A nanobody against a helix-turn-helix domain protein from Pseudonocardiaceae

Target sequence: MPHSDPEIARAVEEFALSLRRARREAGEPSLRELAHRTRPRGSISTFQRAFAGSALPSWDTVDALLRAGLGQPAGQVDAVWRPRWIVVKDLLSPLGGSATSGRSAPVLSLAAATGRRWSA

Starting nanobody: DVQLVESGGGLVQPGGSLRLSCAASESLSSFHSMAWYRQGPGEQRELVAVIFSSGRTNYADSVKGRFTISRDNAKNMVYLLMSNLRPEDTAVYYCNRFVPYPWGQGTQVTVSS

Structure prediction before any mutation:
């Protein structure tokens, strides 16, 4: 299990819940509709897994889902969603090593592309 | 429905400090992660800080070293201690879960000389 740490598993599940909430707020488009809107970036199976919350989807999947699938403004995706994803990703795959390694938390966010940065 | 009420904002000079509070209507022990967000004039709401149930924290790079998020599950409170405040920290601050419930009214922080 790639999420043997309960904290990590819960963070992944919470991220998936936020995606499911965003889908509901957008009128709960079907997986087929989402796949159509995001083609060729998304598919029914990719989005099904993203909503299920058993694994963190790739950023490409999340970005496609939010922007093309659910109609989220690019500014909101960059300022809110990208940092959320990075926080969870850093729990799963710390760039500076494990939390017990004592390394500086890696910093990468879409805010760096807009002049802002997010650090773990 | 969980209700989150922010307080503690105000007018402060650059270099000053404030402590924001977030009172939850339900037990925080049932929430894995809590966060502070902010929205400056004409800007999108942005994530500022996260605290997990383990006590692990994460911060936006712009506030790291100056802001501290904490939680007191016994009091159902989340805090944001802000120090060395700058004009660019001026915003309405919102607390929420990492997975947001509907937003509260927030608390205004204004940093002005």
């Amino acid at each position: 299990m790639p999420h043997s740490d309960p904290e990590i598993a819960r963070a992944v599940e919470e991220f998936a819940l936020s995606l499911r909430r965003a889908r509901r707020e957008a009128g709960e488009p079907s997986l087929r509709e989402l796949a159509h809107r995001t083609r060729p970036r998304g598919s029914i199976s990719t989005f099904q897994r993203a909503f299920a919350g058993s694994a963190l989807p790739s950023w490409d999947t999340v970005d496609a889902l939010l922007r093309a699938g659910l109609g989220q403004p690019a500014g909101q995706v960059d300022a809110v969603w990208r940092p959320r994803w990075i926080v969870v990703k850093d729990l799963l795959s710390p760039l500076g090593g494990s939390a017990t390694s004592g390394r500086s938390a890696p910093v990468l966010s879409l805010a760096a592309a807009t002049g802002r940065r997010w650090s773990a | 429905d969980v209700q989150l009420v922010e307080s503690g904002g105000g007018l402060v000079q650059p270099g000053g400090s404030l402590r924001l509070s977030c009172a939850a209507s339900e037990s925080l022990s049932s929430f894995h992660s809590m966060a502070w967000y902010r929205q400056g004039p004409g800007e999108q709401r942005e994530l500022v800080a996260v605290i997990f149930s383990s006590g692990r924290t994460n911060y936006a790079d712009s506030v790291k070293g100056r802001f501290t998020i904490s939680r007191d599950n016994a009091k159902n409170m989340v805090y944001l201690l802000m120090s060395n405040l700058r004009p660019e920290d001026t915003a309405v601050y919102y607390c929420n879960r990492f997975v947001p419930y509907p937003w509260g009214q927030g608390t205004q922080v204004t940093v002005s000389s």

Residues are numbered sequentially along each chain, without an antibody numbering scheme. All structures and effects on binding were computed, not measured, with each outcome reflecting how a structure prediction model judged the interface.

The starting design lay across two helical stretches of the target. Its CDR1 met target Arg10 and Glu14, its CDR2 touched Glu7, Val87 and Leu91, and its CDR3 reached from Glu14 and Ser18 across to Arg84 and Val88. Framework residues added contacts with target Pro83, Arg84 and the tail around Trp118. This design was the initial parent sequence, meaning the best so far, against which a variant was compared.

1. Y59D, in CDR2, was predicted to leave binding about the same. Tyr59 had made a backbone hydrogen bond to target Ser119, whereas aspartate kept no steady contact and the pose shifted. That bond appeared dispensable, and the parent sequence stayed.

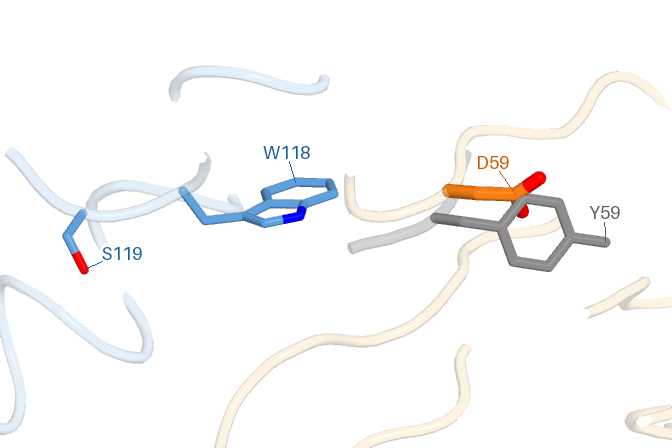
Y59D near target Trp118 and Ser119, with the old side chain gray, the new one orange and target residues blue. In every panel, a dashed line is a polar contact in that particular model; the discussion ignores those that don't recur across predictions.

2. The CDR2 swap S54N was predicted to impair binding and was dropped. Ser54 had hydrogen-bonded to target Glu7, which asparagine only grazed. The short hydroxyl probably met the carboxylate at a distance and angle that the longer amide could not match.

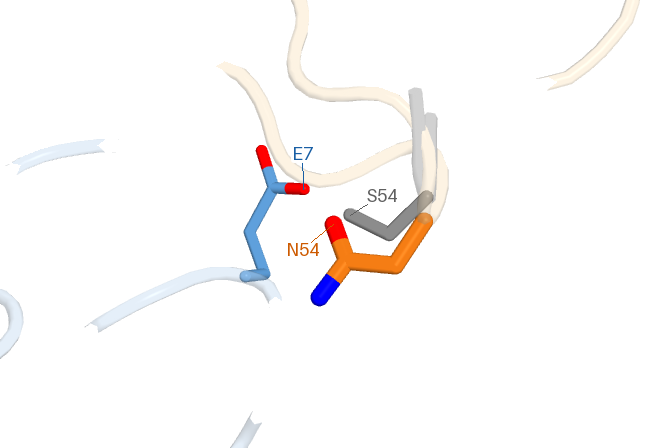
S54N beside target Glu7.

3. With V99H in CDR3, predicted binding hardly changed. Valine had rested against target Glu14, Leu17 and Ser18, and histidine exchanged Leu17 for Phe15. The site seemed to accept either shape, and valine was retained.

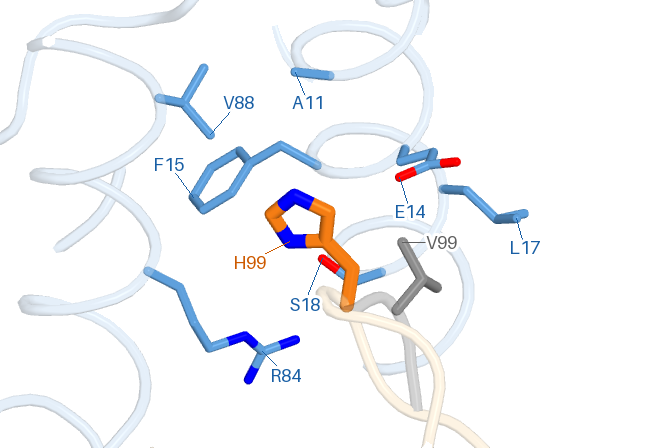
V99H among target Glu14, Phe15, Leu17 and Ser18.

4. Together, S33Y in CDR1 and F52M and Y59L in CDR2 were predicted to impair binding. The original residues had hydrogen-bonded to target Glu14, covered Glu7, Val87 and Leu91, and bonded to Ser119, respectively. The rejected variant could not be placed reliably, so its contacts offered no explanation.

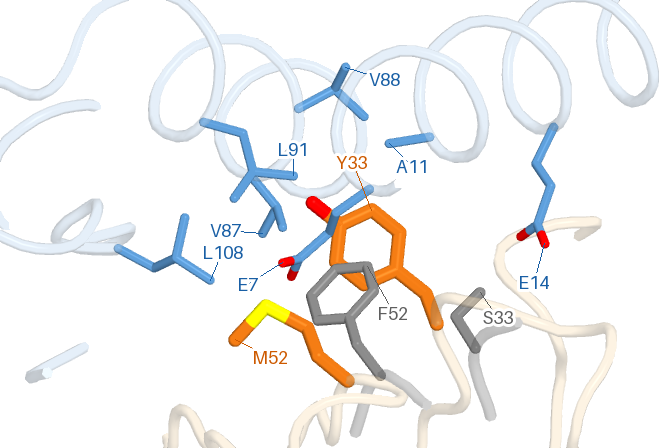
F52M and S33Y with target Glu7, Glu14, Val87 and Leu91.

5. P100W, in CDR3, was predicted to improve binding. Proline had leaned on target Arg84, while tryptophan reached Arg21 and Glu25. A broad indole ring can lie along the carbon chain and guanidinium of an arginine, which may explain the gain. This variant became the parent sequence.

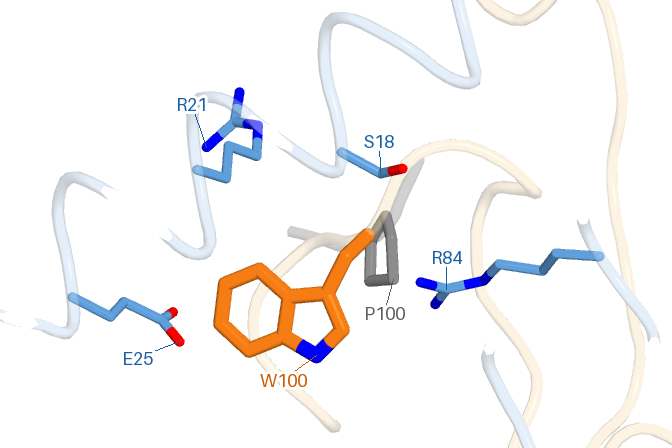
P100W with target Arg21, Glu25 and Arg84.

6. The combination of H32N, N58F and F98L, one swap in each CDR, was predicted to improve binding. In CDR1, histidine had hydrogen-bonded to target Arg10; asparagine stayed against that residue and bonded to the backbone of Glu7. In CDR2, Phe58 extended the old contact with target Val87 to Leu91, a plausible hydrophobic match. In CDR3, Leu98 gave up target Val88 but kept Val87 and the backbone hydrogen bond to Arg84.

Elsewhere, binder Val50 met target Val87 and binder Ser53 bonded to Glu7, while binder Ser33 lost its bond to Glu14. The gain could not be assigned to one swap, and all three were carried forward.

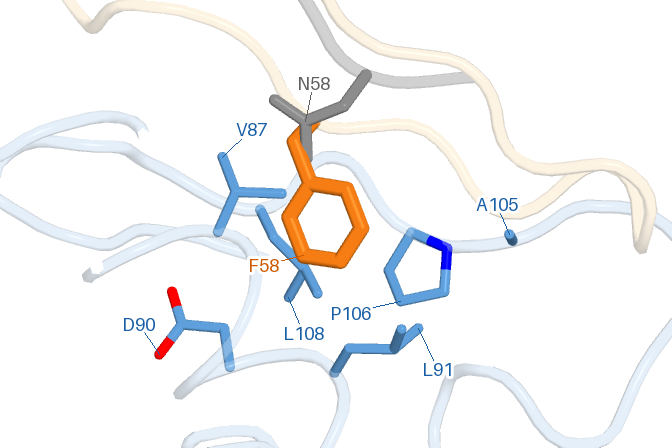
N58F near target Val87, Asp90 and Leu91.

7. S53R, in CDR2, was predicted to improve binding and joined the parent sequence. Serine had made two kinds of hydrogen bond to target Glu7, and arginine kept only the backbone one. Target Ser18 also passed from binder Val99 to Trp100. Positive charge near the acidic Glu7 may have helped, but Arg53 formed no salt bridge, and the contacts did not readily explain the gain.

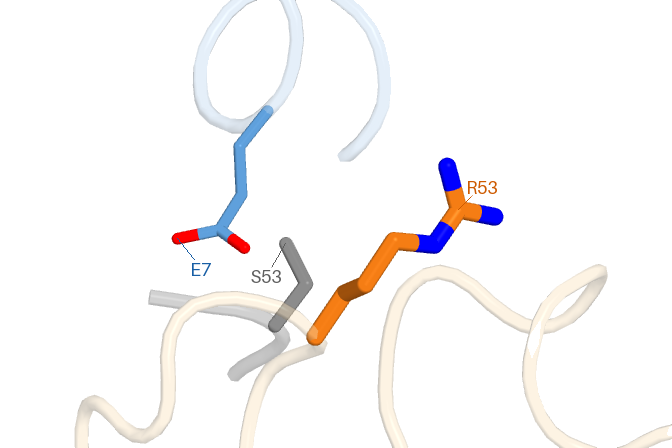
S53R beside target Glu7.

8. Three CDR2 swaps, F52L, R53Q and Y59F, were predicted to impair binding severely and were discarded. Leu52 kept target Glu7 and Leu91 but lost Val87, and Gln53 lost the backbone bond to Glu7. Phe59 lacked the backbone bond that Tyr59 by then made with target Leu110. Binder Ser33 regained target Glu14, but binder Asn32 lost its packing against Glu7 and binder Arg56 its salt bridge to Asp5. The cost may have been shared among the swaps.

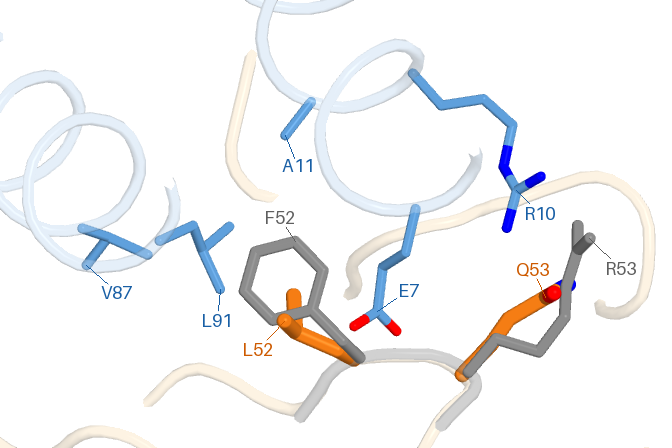
F52L and R53Q with target Glu7, Arg10, Val87 and Leu91.

9. F52Q alone was predicted to impair binding greatly and was not kept. The phenyl ring had spanned target Glu7, Val87 and Leu91, and with glutamine the model found no dependable placement. A flexible polar amide was probably a poor cover for this largely greasy patch.

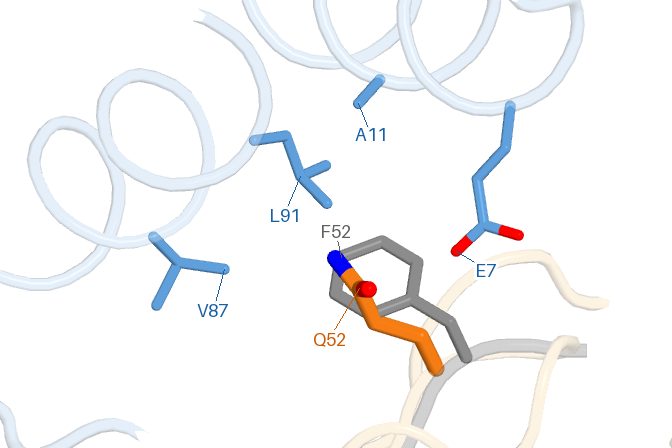
F52Q with target Glu7, Val87 and Leu91.

10. Combining R53Q, S54N and R56K in CDR2 was predicted to impair binding sharply. Gln53 bonded to target Arg10 instead of Glu7, and Asn54 touched Glu7 without serine's hydrogen bonds. Arg56 had formed salt bridges with target Asp5 and Glu7 and rested on Leu91 and Pro106; lysine kept the charge but neither bridge. The pose shifted, and binder Asn32 and Phe52 also lost packing against Glu7. The unravelling of this network likely accounted for the decline, and the variant was dropped.

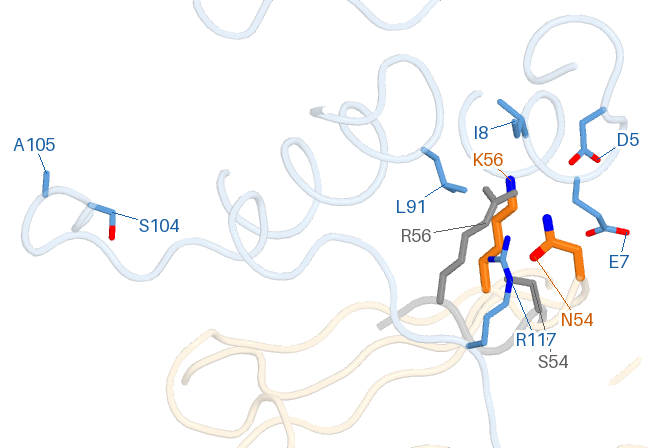
R56K and S54N near target Asp5, Glu7 and Leu91.

11. Predicted binding was essentially unchanged by T57Y in CDR2. Threonine had only brushed the target loop from Ala105 to Val107, while tyrosine settled against Pro106 in a shifted pose. The added contact brought no evident benefit, and threonine stayed.

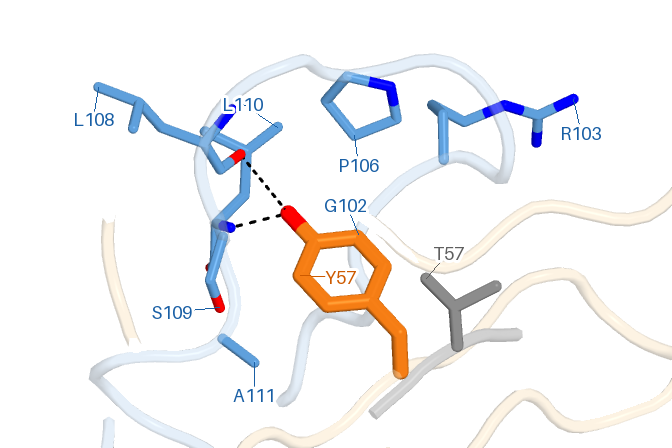
T57Y beside the target loop around Pro106.

12. Y59F on its own made little difference to predicted binding and was not adopted. The backbone hydrogen bond to target Leu110 faded to a slight touch. As with aspartate, position 59 appeared to contribute little, suggesting that the other two swaps drove the loss in variant 8.

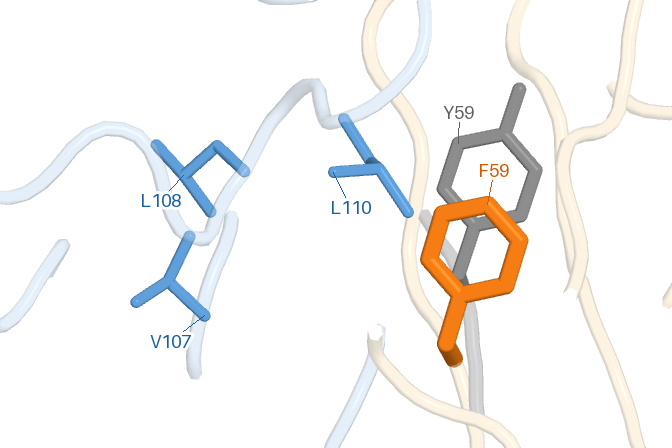
Y59F near target Val107, Leu108 and Leu110.

13. S54D and F58Y in CDR2, with V99P in CDR3, were predicted to impair binding heavily. Asp54 replaced hydrogen bonds to target Glu7 with a nearby like charge. Phe58 had nestled among target Val87, Asp90, Leu91 and Leu108, but tyrosine held no steady contact. Pro99 moved from target Glu14, Phe15 and Arg84 to Ser18 and Trp81. In the shifted pose, binder Asn32 and Tyr37 lost their bonds to Glu7 and Arg84. Repulsion was one plausible cause, though none was isolated, and the parent sequence stood.

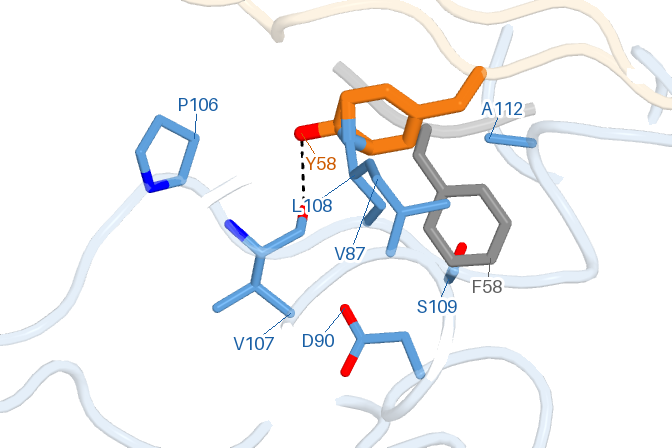
F58Y with target Val87, Asp90, Pro106 and Leu108.

14. In CDR1, N32R was predicted to impair binding markedly and was rejected. Arginine lost the hydrogen bond to the target's Glu7 backbone and lay against Glu14 and the like-charged Arg10. The pose moved, binder Tyr101 met target Arg21, and binder Arg56 lost both salt bridges. Length and charge probably both worked against the swap.

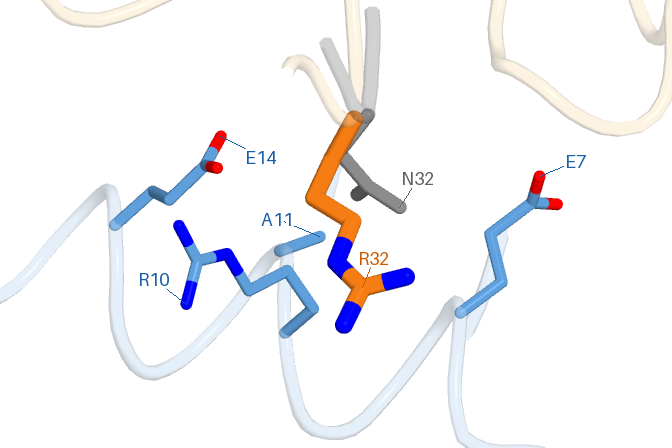
N32R with target Glu7, Arg10 and Glu14.

15. The CDR2 set F52L, S54D and R56L was predicted to impair binding drastically and was set aside, with no trustworthy pose to inspect. All three original residues had contacted target Glu7. Shrinking the hydrophobic cover, adding an acid and removing a salt-bridging base could each have contributed.

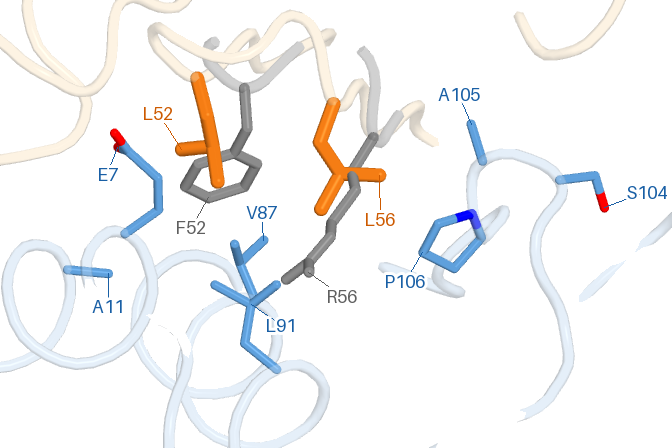
R56L and F52L near target Glu7, Val87, Leu91 and Pro106.

16. F52W was predicted to impair binding, so phenylalanine remained. Tryptophan kept target Glu7, Val87 and Leu91 and added Ala11, while binder Ser30 gained a backbone bond to Arg10. However, binder Arg56 lost both salt bridges and binder Phe58 left target Leu91. The larger ring seemed to crowd its neighbors out of place.

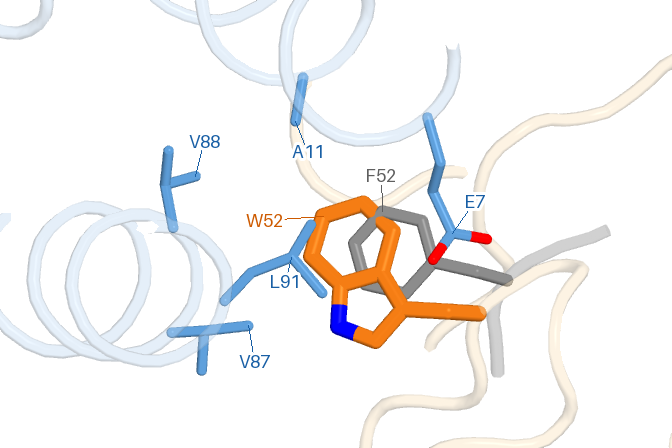
F52W among target Glu7, Ala11, Val87 and Leu91.

17. F58G was predicted to impair binding substantially and was not retained. Without the ring, packing against target Val87, Asp90, Leu91 and Leu108 dwindled to glancing contacts with Leu108 and Trp118. A new salt bridge from binder Glu46 to target Arg116 apparently could not compensate for the uncovered hydrophobic surface.

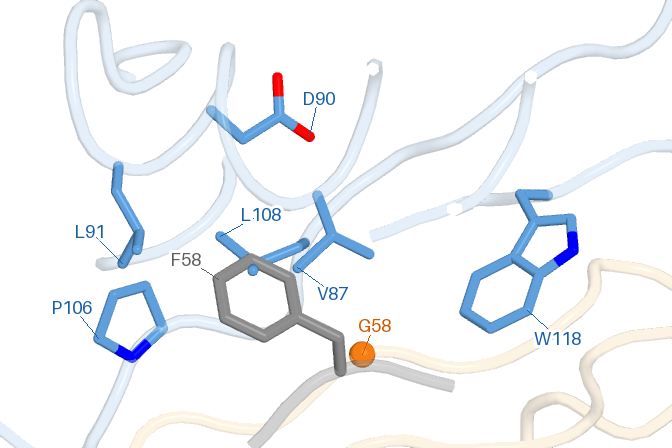
F58G with target Val87, Asp90, Leu91 and Leu108.

18. N32Q was predicted to impair binding strongly and was also dropped. Glutamine preserved the bond to the target's Glu7 backbone and added contact with Glu14, yet binder Arg53 lost its bond to Glu7 and binder Arg56 both salt bridges. Since arginine at position 32 had also broken those bridges, extra length there probably displaced CDR2.

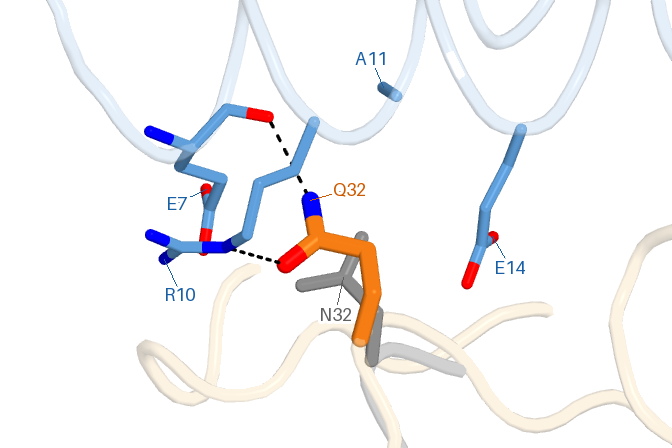
N32Q with target Glu7, Arg10 and Glu14.

The best design was variant 7, carrying H32N, S53R, N58F, F98L and P100W. It had a confidently modelled interface and was predicted to bind far better than the starting nanobody.

Final sequence: DVQLVESGGGLVQPGGSLRLSCAASESLSSFNSMAWYRQGPGEQRELVAVIFRSGRTFYADSVKGRFTISRDNAKNMVYLLMSNLRPEDTAVYYCNRLVWYPWGQGTQVTVSS

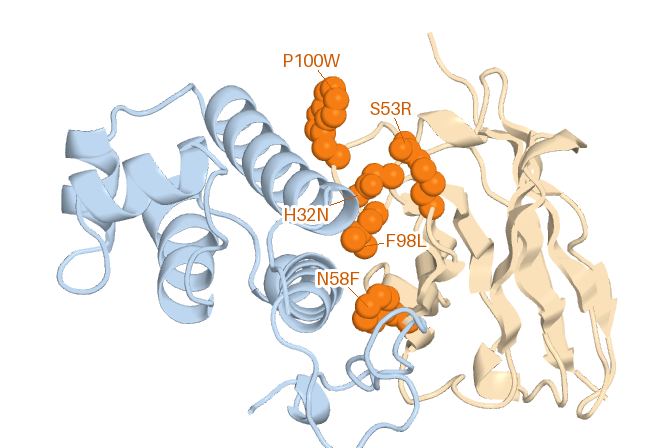
The final complex, with the target pale blue, the binder pale orange and the side chains that differ from the start as orange spheres.

The predictions favored a close polar network around target Asp5 and Glu7: a compact asparagine at binder position 32, arginine at 53, a small hydroxyl at 54 and a salt-bridging arginine at 56. Beside it, they favored phenylalanines at binder positions 52 and 58 over target Val87 and Leu91. In CDR3 they favored tryptophan at 100 against target Arg21, while binder Leu98 and framework Tyr37 hydrogen-bonded to target Arg84. Binder positions 57, 59 and 99 tolerated the single swaps tried, without gain.

The predictions disfavored longer side chains at binder position 32, asparagine at 54, a polar or oversized residue at 52, and loss of the ring at 58. An acid beside target Glu7 also looked unsuitable, though it was tried only in combinations. Added contacts did not pay when they came at the expense of the network around Glu7.